# Fitting a nanobody to a DUF3126 protein

Let's begin with a tyrosine. It sits on a strand of our target, a bacterial DUF3126 domain-containing protein, offering a ring to pack against and a hydroxyl for hydrogen bonding. Our binder is a nanobody.

Here is the target: MSQAQAKLKMTGEESSKIQKFLEKTLKTPGLALRARPQAADSVEVLVNGEYVGLIHKDLDEGETSYIFTMTILDIDLDE

And here is the starting nanobody: QVQLVESGGGLVQPGRSLRLSCAASGYSIRYLAMAWYRQAPGKQRELVASIFQDGITNYADSVKGRFTISRDNGKNTVYLQMNSLKPEDTAVYYCNVQGGRYWGQGTQVTVSS

Predicted starting complex, target first:
């Protein structure tokens, strides 16, 4: 595992802090994060048990960030 | 319009292979997590395999090493290669956008002598 890959591994403590931030920021108490066994630099985001997206840990020039990606389809906007 | 159309099912003998296809229309699957589920008569629908938009895959224990999920974003299609088929793989196989929102109509796979 390269030095960069080791720094990209998302710890349980990181996940807990991210979850608290998202629950507070999005006011979504049913939000949870689920580890991915084959991709330690990422977690699944669930809302009330349903998959909504991914968070990837990013390391750019010594700066760490976490990118939440959720895909919304045009048809998802129809009621 | 979001549509998922499964194909490639059929009747095969144990030990043989089948390749299922799931063609999506009305949107690109490039940024979606996709999955195959199956349901045998009298049983709950179960996850078989999933493939995330970043290429990571996950498999049910009962199919690991025998089934392979893949995607071809250029053809807007997800595949399930099913090798070493067993009678217990008999089910209707469904393609799904993860999150449970959009389902195909299913394709029957029957593994029998």
């Amino acid at each position: 595992m390269s030095q960069a890959q080791a720094k990209l591994k998302m710890t349980g403590e990181e996940s807990s802090k991210i979850q608290k931030f998202l629950e507070k920021t999005l006011k979504t108490p049913g939000l949870a994060l689920r580890a991915r066994p084959q991709a330690a630099d990422s977690v699944e985001v669930l809302v009330n048990g349903e998959y909504v997206g991914l968070i990837h840990k990013d390391l750019d020039e010594g700066e760490t960030s976490y990118i939440f990606t959720m895909t919304i389809l045009d048809i998802d906007l129809d009621e | 319009q979001v549509q998922l159309v499964e194909s490639g099912g059929g009747l095969v003998q144990p030990g043989r292979s089948l390749r299922l296809s799931c063609a999506a229309s009305g949107y690109s699957i490039r940024y979606l997590a996709m999955a195959w589920y199956r349901q045998a008569p009298g049983k709950q629908r179960e996850l078989v395999a999933s493939i995330f938009q970043d290429g990571i895959t996950n498999y049910a224990d009962s199919v690991k090493g025998r089934f392979t999920i893949s995607r071809d974003n250029g053809k807007n299609t997800v595949y399930l290669q099913m090798n070493s088929l067993k009678p217990e793989d008999t089910a209707v196989y469904y393609c799904n956008v993860q999150g449970g929102r959009y389902w195909g109509q299913g394709t029957q796979v029957t593994v029998s002598s």

Numbering runs sequentially along each chain rather than by an antibody scheme, and that tyrosine is the target's Tyr51. Every structure and binding effect here is computed, not measured.

At the outset, the nanobody's CDR2 loop meets the target around Tyr51 and Arg36, CDR1 reaches Tyr51, Thr71 and Leu73, and CDR3 reaches the helix carrying Ile75 and Asp76. Each candidate makes swaps in the incumbent, the best design so far, and is compared with it.

## 1. Phe52 and Gln53

We check threonine in place of Phe52 and asparagine in place of Gln53 in silico, and see a large predicted downgrade. In the incumbent, this CDR2 phenylalanine packs against the target's Glu44, Tyr51 and Leu54, while the glutamine hydrogen-bonds to Tyr51 and rests on Leu54. Both replacements are smaller and may fall short, but with no reliable pose we cannot apportion blame.

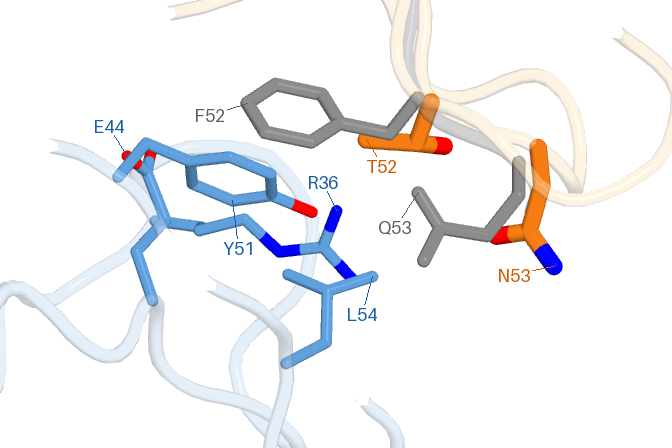
Threonine for Phe52 and asparagine for Gln53, laid onto the earlier pose, with old side chains gray, new ones orange, and target Arg36, Glu44, Tyr51 and Leu54 blue. These views use one predicted model apiece and draw its polar contacts as dashes; only those that persist from model to model count as bonds in the text.

## 2. Thr57

Arginine in place of Thr57 is likely, relative to the incumbent, neutral for binding. Either side chain only grazes the target's Gln38, so this CDR2 position seems peripheral. We keep threonine.

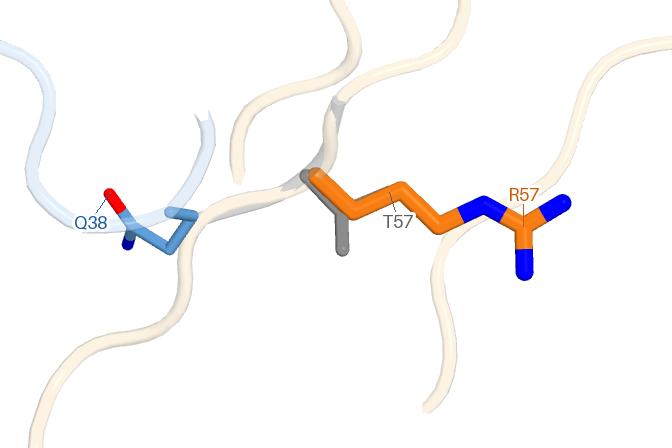
Arginine in place of Thr57, near target Gln38.

## 3. Leu32 and Gly99

Valine in place of both Leu32 and Gly99 appears, in the model, detrimental to binding. In CDR1, Val32 still packs against the target's Thr71 and Leu73. In CDR3, Val99 only brushes Glu50 and Tyr51, as glycine does. Target Leu54 trades contact with the binder's Phe52 for Asp54, but these small shifts hardly explain the decline.

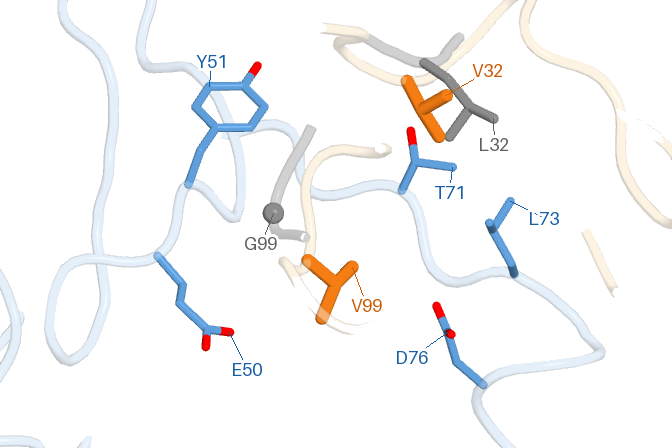
Valines in place of Leu32 and Gly99, with target Glu50, Tyr51, Thr71, Leu73 and Asp76.

## 4. Ala33 and Ile56

When we model phenylalanine in place of Ala33 and leucine in place of Ile56, the complex is strongly destabilized. The incumbent's CDR1 alanine sits against target Tyr51, and its CDR2 isoleucine against Arg36 and Ala39. No trustworthy pose emerges. A ring may not fit where a methyl group does, though the leucine could also contribute.

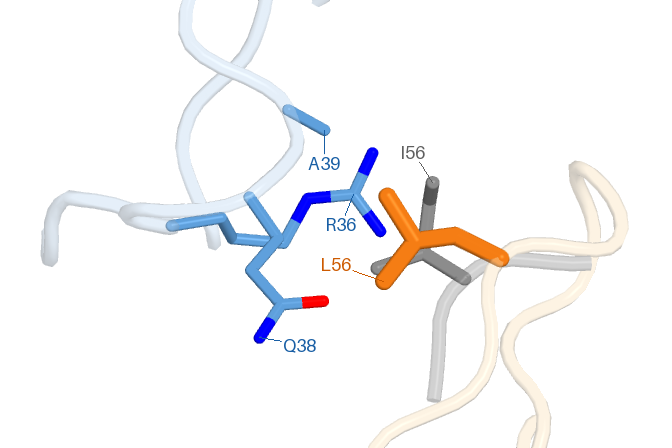
Leucine in place of Ile56, with target Arg36, Gln38 and Ala39.

## 5. Phe52 and Arg101

Checked in silico, alanine in place of Phe52 with asparagine in place of Arg101 looks like a major downgrade. The pair removes both the ring lying against target Tyr51 and CDR3's salt bridge to target Asp76. The pose becomes uncertain, and either loss could be responsible.

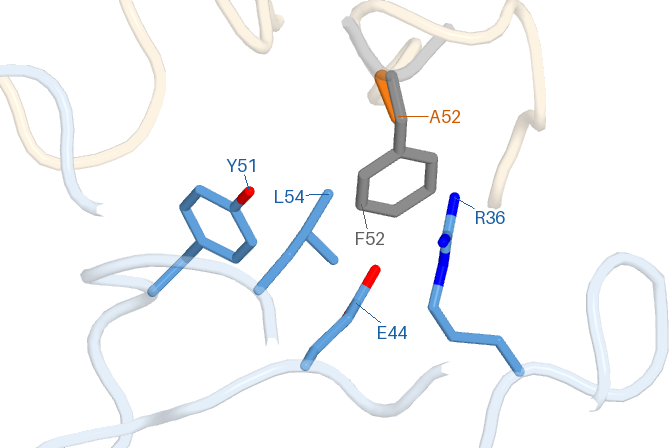
Alanine in place of Phe52, with target Arg36, Glu44, Tyr51 and Leu54.

## 6. Gly99

Valine in place of Gly99, now alone, is likely detrimental to binding compared with the incumbent. Glycine scarcely touches the target's Glu50 and Tyr51, and valine yields no dependable pose. Perhaps CDR3 needs the room, or a backbone shape that branched valine resists.

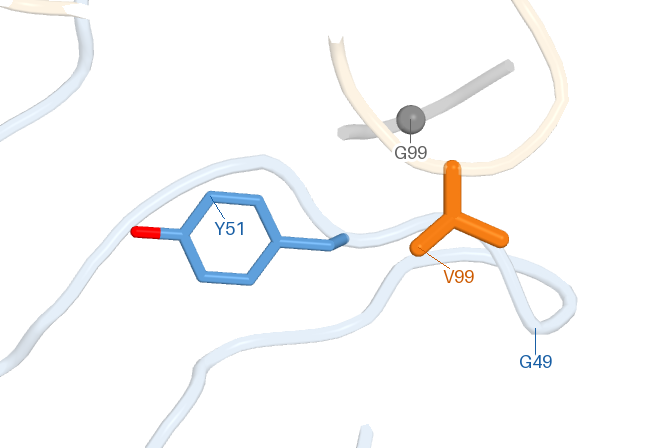
Valine in place of Gly99, with target Gly49 and Tyr51.

## 7. Tyr31 and Phe52

Glycine in place of Tyr31 with methionine in place of Phe52 appears highly detrimental to predicted binding. The CDR1 tyrosine hydrogen-bonds to target Thr71 through its backbone, which glycine could also do, though it may loosen the loop. Methionine is hydrophobic but lacks the flat face that Phe52 offers target Tyr51. The model settles on no convincing pose, and the swaps remain entangled.

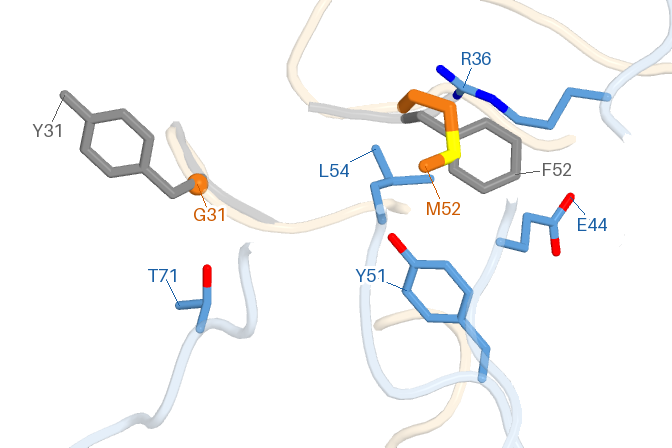
Methionine for Phe52 and glycine for Tyr31, laid onto the earlier pose, with target Arg36, Glu44, Tyr51, Leu54 and Thr71.

## 8. Gln98

When alanine is modeled in place of Gln98, the complex is destabilized. This CDR3 position goes from skimming target Tyr51 to packing against it, while the binder's Asp54 stops packing against target His56. Notice that closer contact in one spot can come with a loss elsewhere.

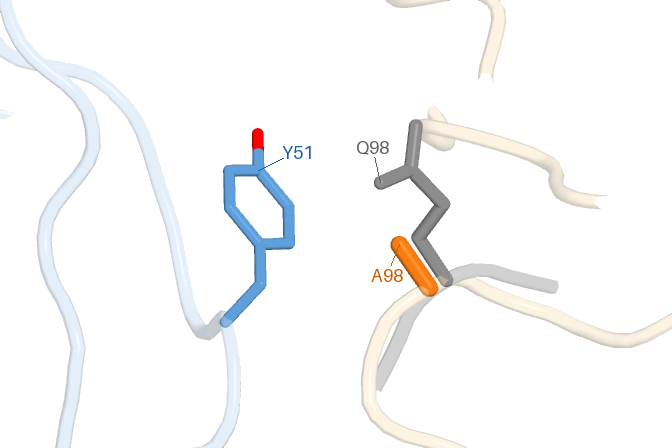
Alanine in place of Gln98, beside target Tyr51.

## 9. Tyr31 and Gly100

We check methionine in place of Tyr31 and lysine in place of Gly100 in silico, and see a predicted upgrade. Met31 retains the backbone hydrogen bond to target Thr71 and adds packing there. Gly100, in CDR3, has no lasting contact, whereas lysine hydrogen-bonds to the Thr71 backbone, packs along Leu73 and Asp76, and forms a salt bridge with Asp76. The binder's Arg101 gives up its own bridge to that aspartate.

A long hydrocarbon stem with a positive tip suits this greasy patch beside an acid, although neither swap is tested alone. Both carry forward into a new incumbent.

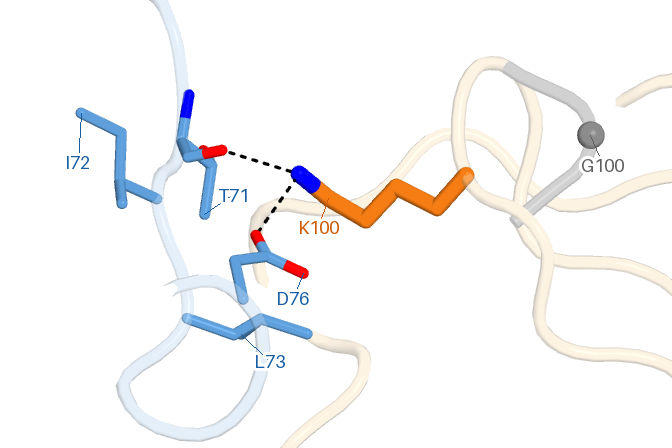
Lysine in place of Gly100, with the old binder laid onto the new pose, beside target Thr71, Ile72, Leu73 and Asp76.

## 10. Ser28 and Gly99

Glycine in place of Ser28 with asparagine in place of Gly99 is likely much worse for binding than the incumbent. Position 28, in CDR1, has no steady contact either way. Asn99 presses against the target's Glu50 and Tyr51, but neighboring Lys100 loses its hydrogen bond to Thr71 and its packing on Leu73 and Asp76. The added bulk may displace CDR3, though the CDR1 swap could matter too.

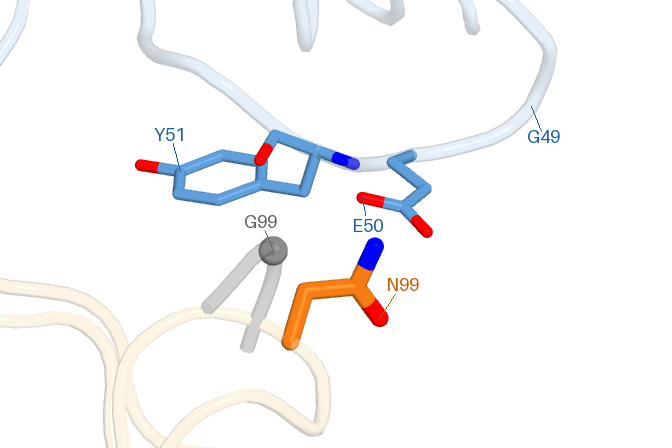
Asparagine in place of Gly99, with target Gly49, Glu50 and Tyr51.

## 11. Asp54

Asparagine in place of Asp54 appears severely detrimental to modeled binding. This CDR2 aspartate forms a salt bridge with target Arg36, and both hydrogen-bonds to and packs against His56. Asparagine is nearly the same shape but neutral, and it gives no reliable pose. That points to the negative charge as the important feature.

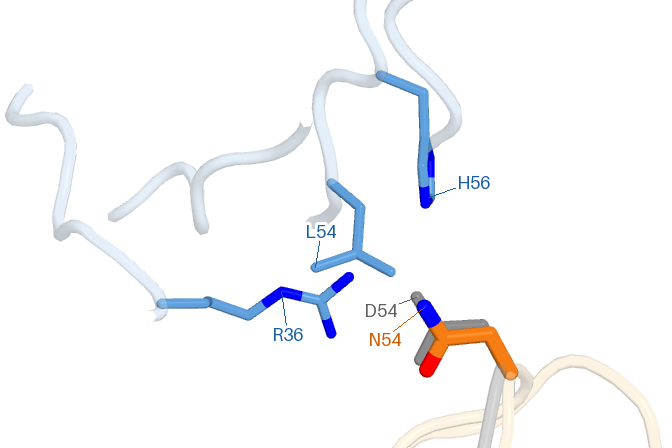
Asparagine in place of Asp54, laid onto the earlier pose, with target Arg36, Leu54 and His56.

## 12. Phe52

When leucine is modeled in place of Phe52, the complex is greatly destabilized. Here the position is finally isolated. Phenylalanine spans the target's Glu44, Tyr51 and Leu54, while leucine leaves the docking unresolved. Hydrophobicity alone seems insufficient, and a need for the broad ring would also fit the threonine, alanine and methionine candidates.

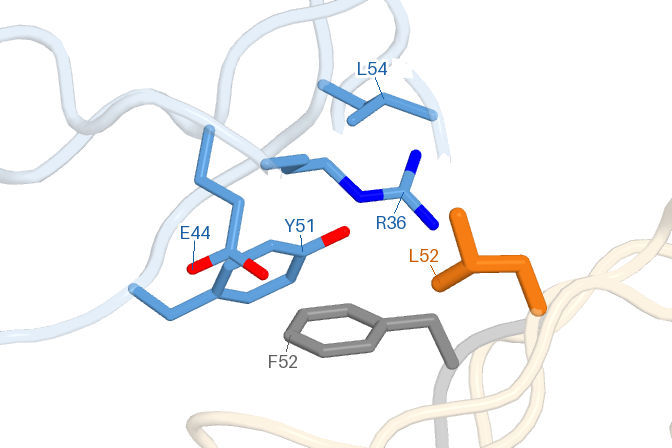
Leucine in place of Phe52, with target Arg36, Glu44, Tyr51 and Leu54.

## 13. Ala33

Checked in silico, leucine in place of Ala33 looks like a downgrade. It still packs against target Tyr51, but CDR2 rearranges. The binder's Gln53 and Asp54 lose their hydrogen bonds to Tyr51 and His56 respectively, and target Arg36 trades the binder's Ile56 for Phe52. Extra bulk probably nudges the interface out of register, consistent with the earlier phenylalanine.

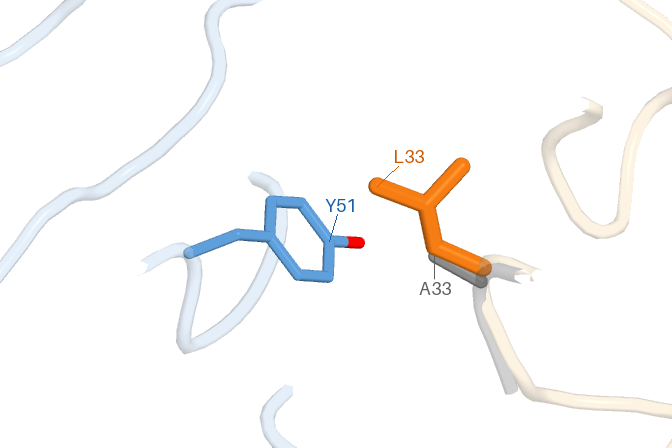
Leucine in place of Ala33, beside target Tyr51.

## 14. Gly99

Serine in place of Gly99 is likely, relative to the incumbent, detrimental to binding. Where glycine makes only glancing contact, serine packs against target Tyr51 and hydrogen-bonds to its backbone. Those gains don't explain the result. Taken with valine and asparagine, it suggests that the loop benefits from glycine's backbone freedom or tiny size.

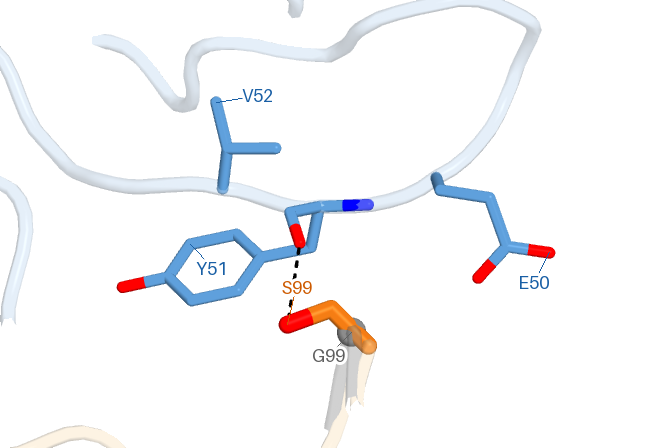
Serine in place of Gly99, with target Glu50, Tyr51 and Val52.

## 15. Gln53

Arginine in place of Gln53 appears very harmful to predicted binding. Glutamine's amide hydrogen-bonds to target Tyr51 while the residue rests on Leu54, and arginine produces no credible pose. With the shorter asparagine also part of a poor candidate, this spot may need a neutral amide of just this reach.

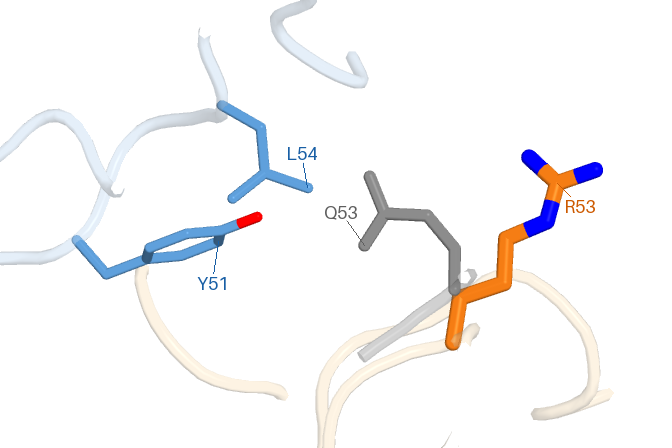
Arginine in place of Gln53, with target Tyr51 and Leu54.

## 16. Ile56

When tyrosine is modeled in place of Ile56, the complex is stabilized. In the incumbent, isoleucine lies against the target loop at Arg36, Gln38 and Ala39, and tyrosine meets the same residues. Its ring plausibly covers them better, since aromatic faces pair well with arginine. Elsewhere, the binder's Tyr102 gains a hydrogen bond to the backbone of target Asp76, and packing on target Leu54 passes from Phe52 to Asp54. The tyrosine joins the incumbent.

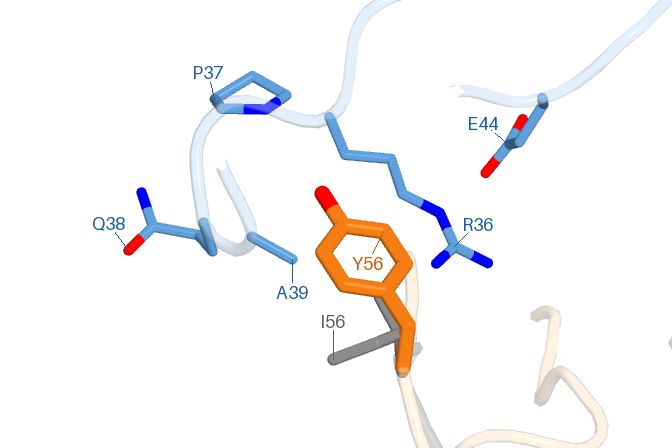
Tyrosine in place of Ile56, with target Arg36, Pro37, Gln38, Ala39 and Glu44.

## 17. Asn58 and Gln98

We check lysine in place of Asn58 and asparagine in place of Gln98 in silico, and see a steep predicted downgrade. Asn58, in CDR2, has no steady partner. Lysine finds a salt bridge with target Glu44, but also comes close to positively charged Arg34. Asn98 packs against target Tyr51, which glutamine only skims, while the binder's Lys100 and Tyr102 lose their hydrogen bonds to the target backbone. Repulsion, a shifted CDR3, or both could be at work.

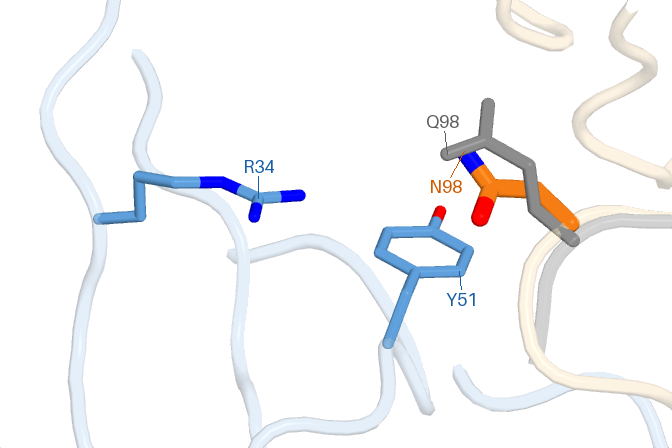
Asparagine in place of Gln98, with target Arg34 and Tyr51.

## What this target wants

The best design overall is candidate 16, carrying Met31, Tyr56 and Lys100. It is predicted to bind far better than the start, with moderate confidence in the interface.

Here is its sequence: QVQLVESGGGLVQPGRSLRLSCAASGYSIRMLAMAWYRQAPGKQRELVASIFQDGYTNYADSVKGRFTISRDNGKNTVYLQMNSLKPEDTAVYYCNVQGKRYWGQGTQVTVSS

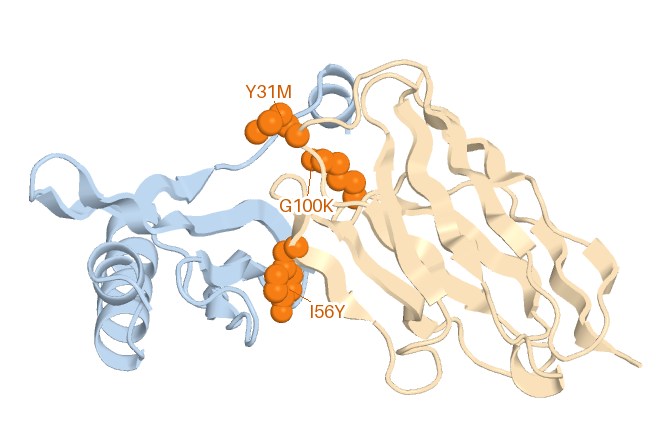
The final complex, target pale blue and binder pale orange, with side chains that differ from the start as orange spheres.

Around the target's Tyr51, the predictions favor a binder with a phenylalanine ring at 52, a hydrogen-bonding glutamine at 53 and a small alanine at 33. Near target Arg36, they favor a negative charge at 54, also serving His56, and an aromatic side chain at 56.

From target Thr71 to Asp76, they favor hydrophobic packing joined to polar contacts. The binder's Val2, Tyr27, Leu32 and Tyr102 cover Leu73 and Ile75, and Tyr102 hydrogen-bonds to Asp76. Met31 holds Thr71 through its backbone, and Lys100, introduced alongside it, brings a positive charge to Asp76.

The predictions argue against losing the binder's ring at 52 or charge at 54, putting arginine at 53, enlarging Ala33, shortening Gln98 or replacing Gly99. A positive charge near target Arg34 is also suspect. Above all, judge a new contact by what it costs the rest of the interface.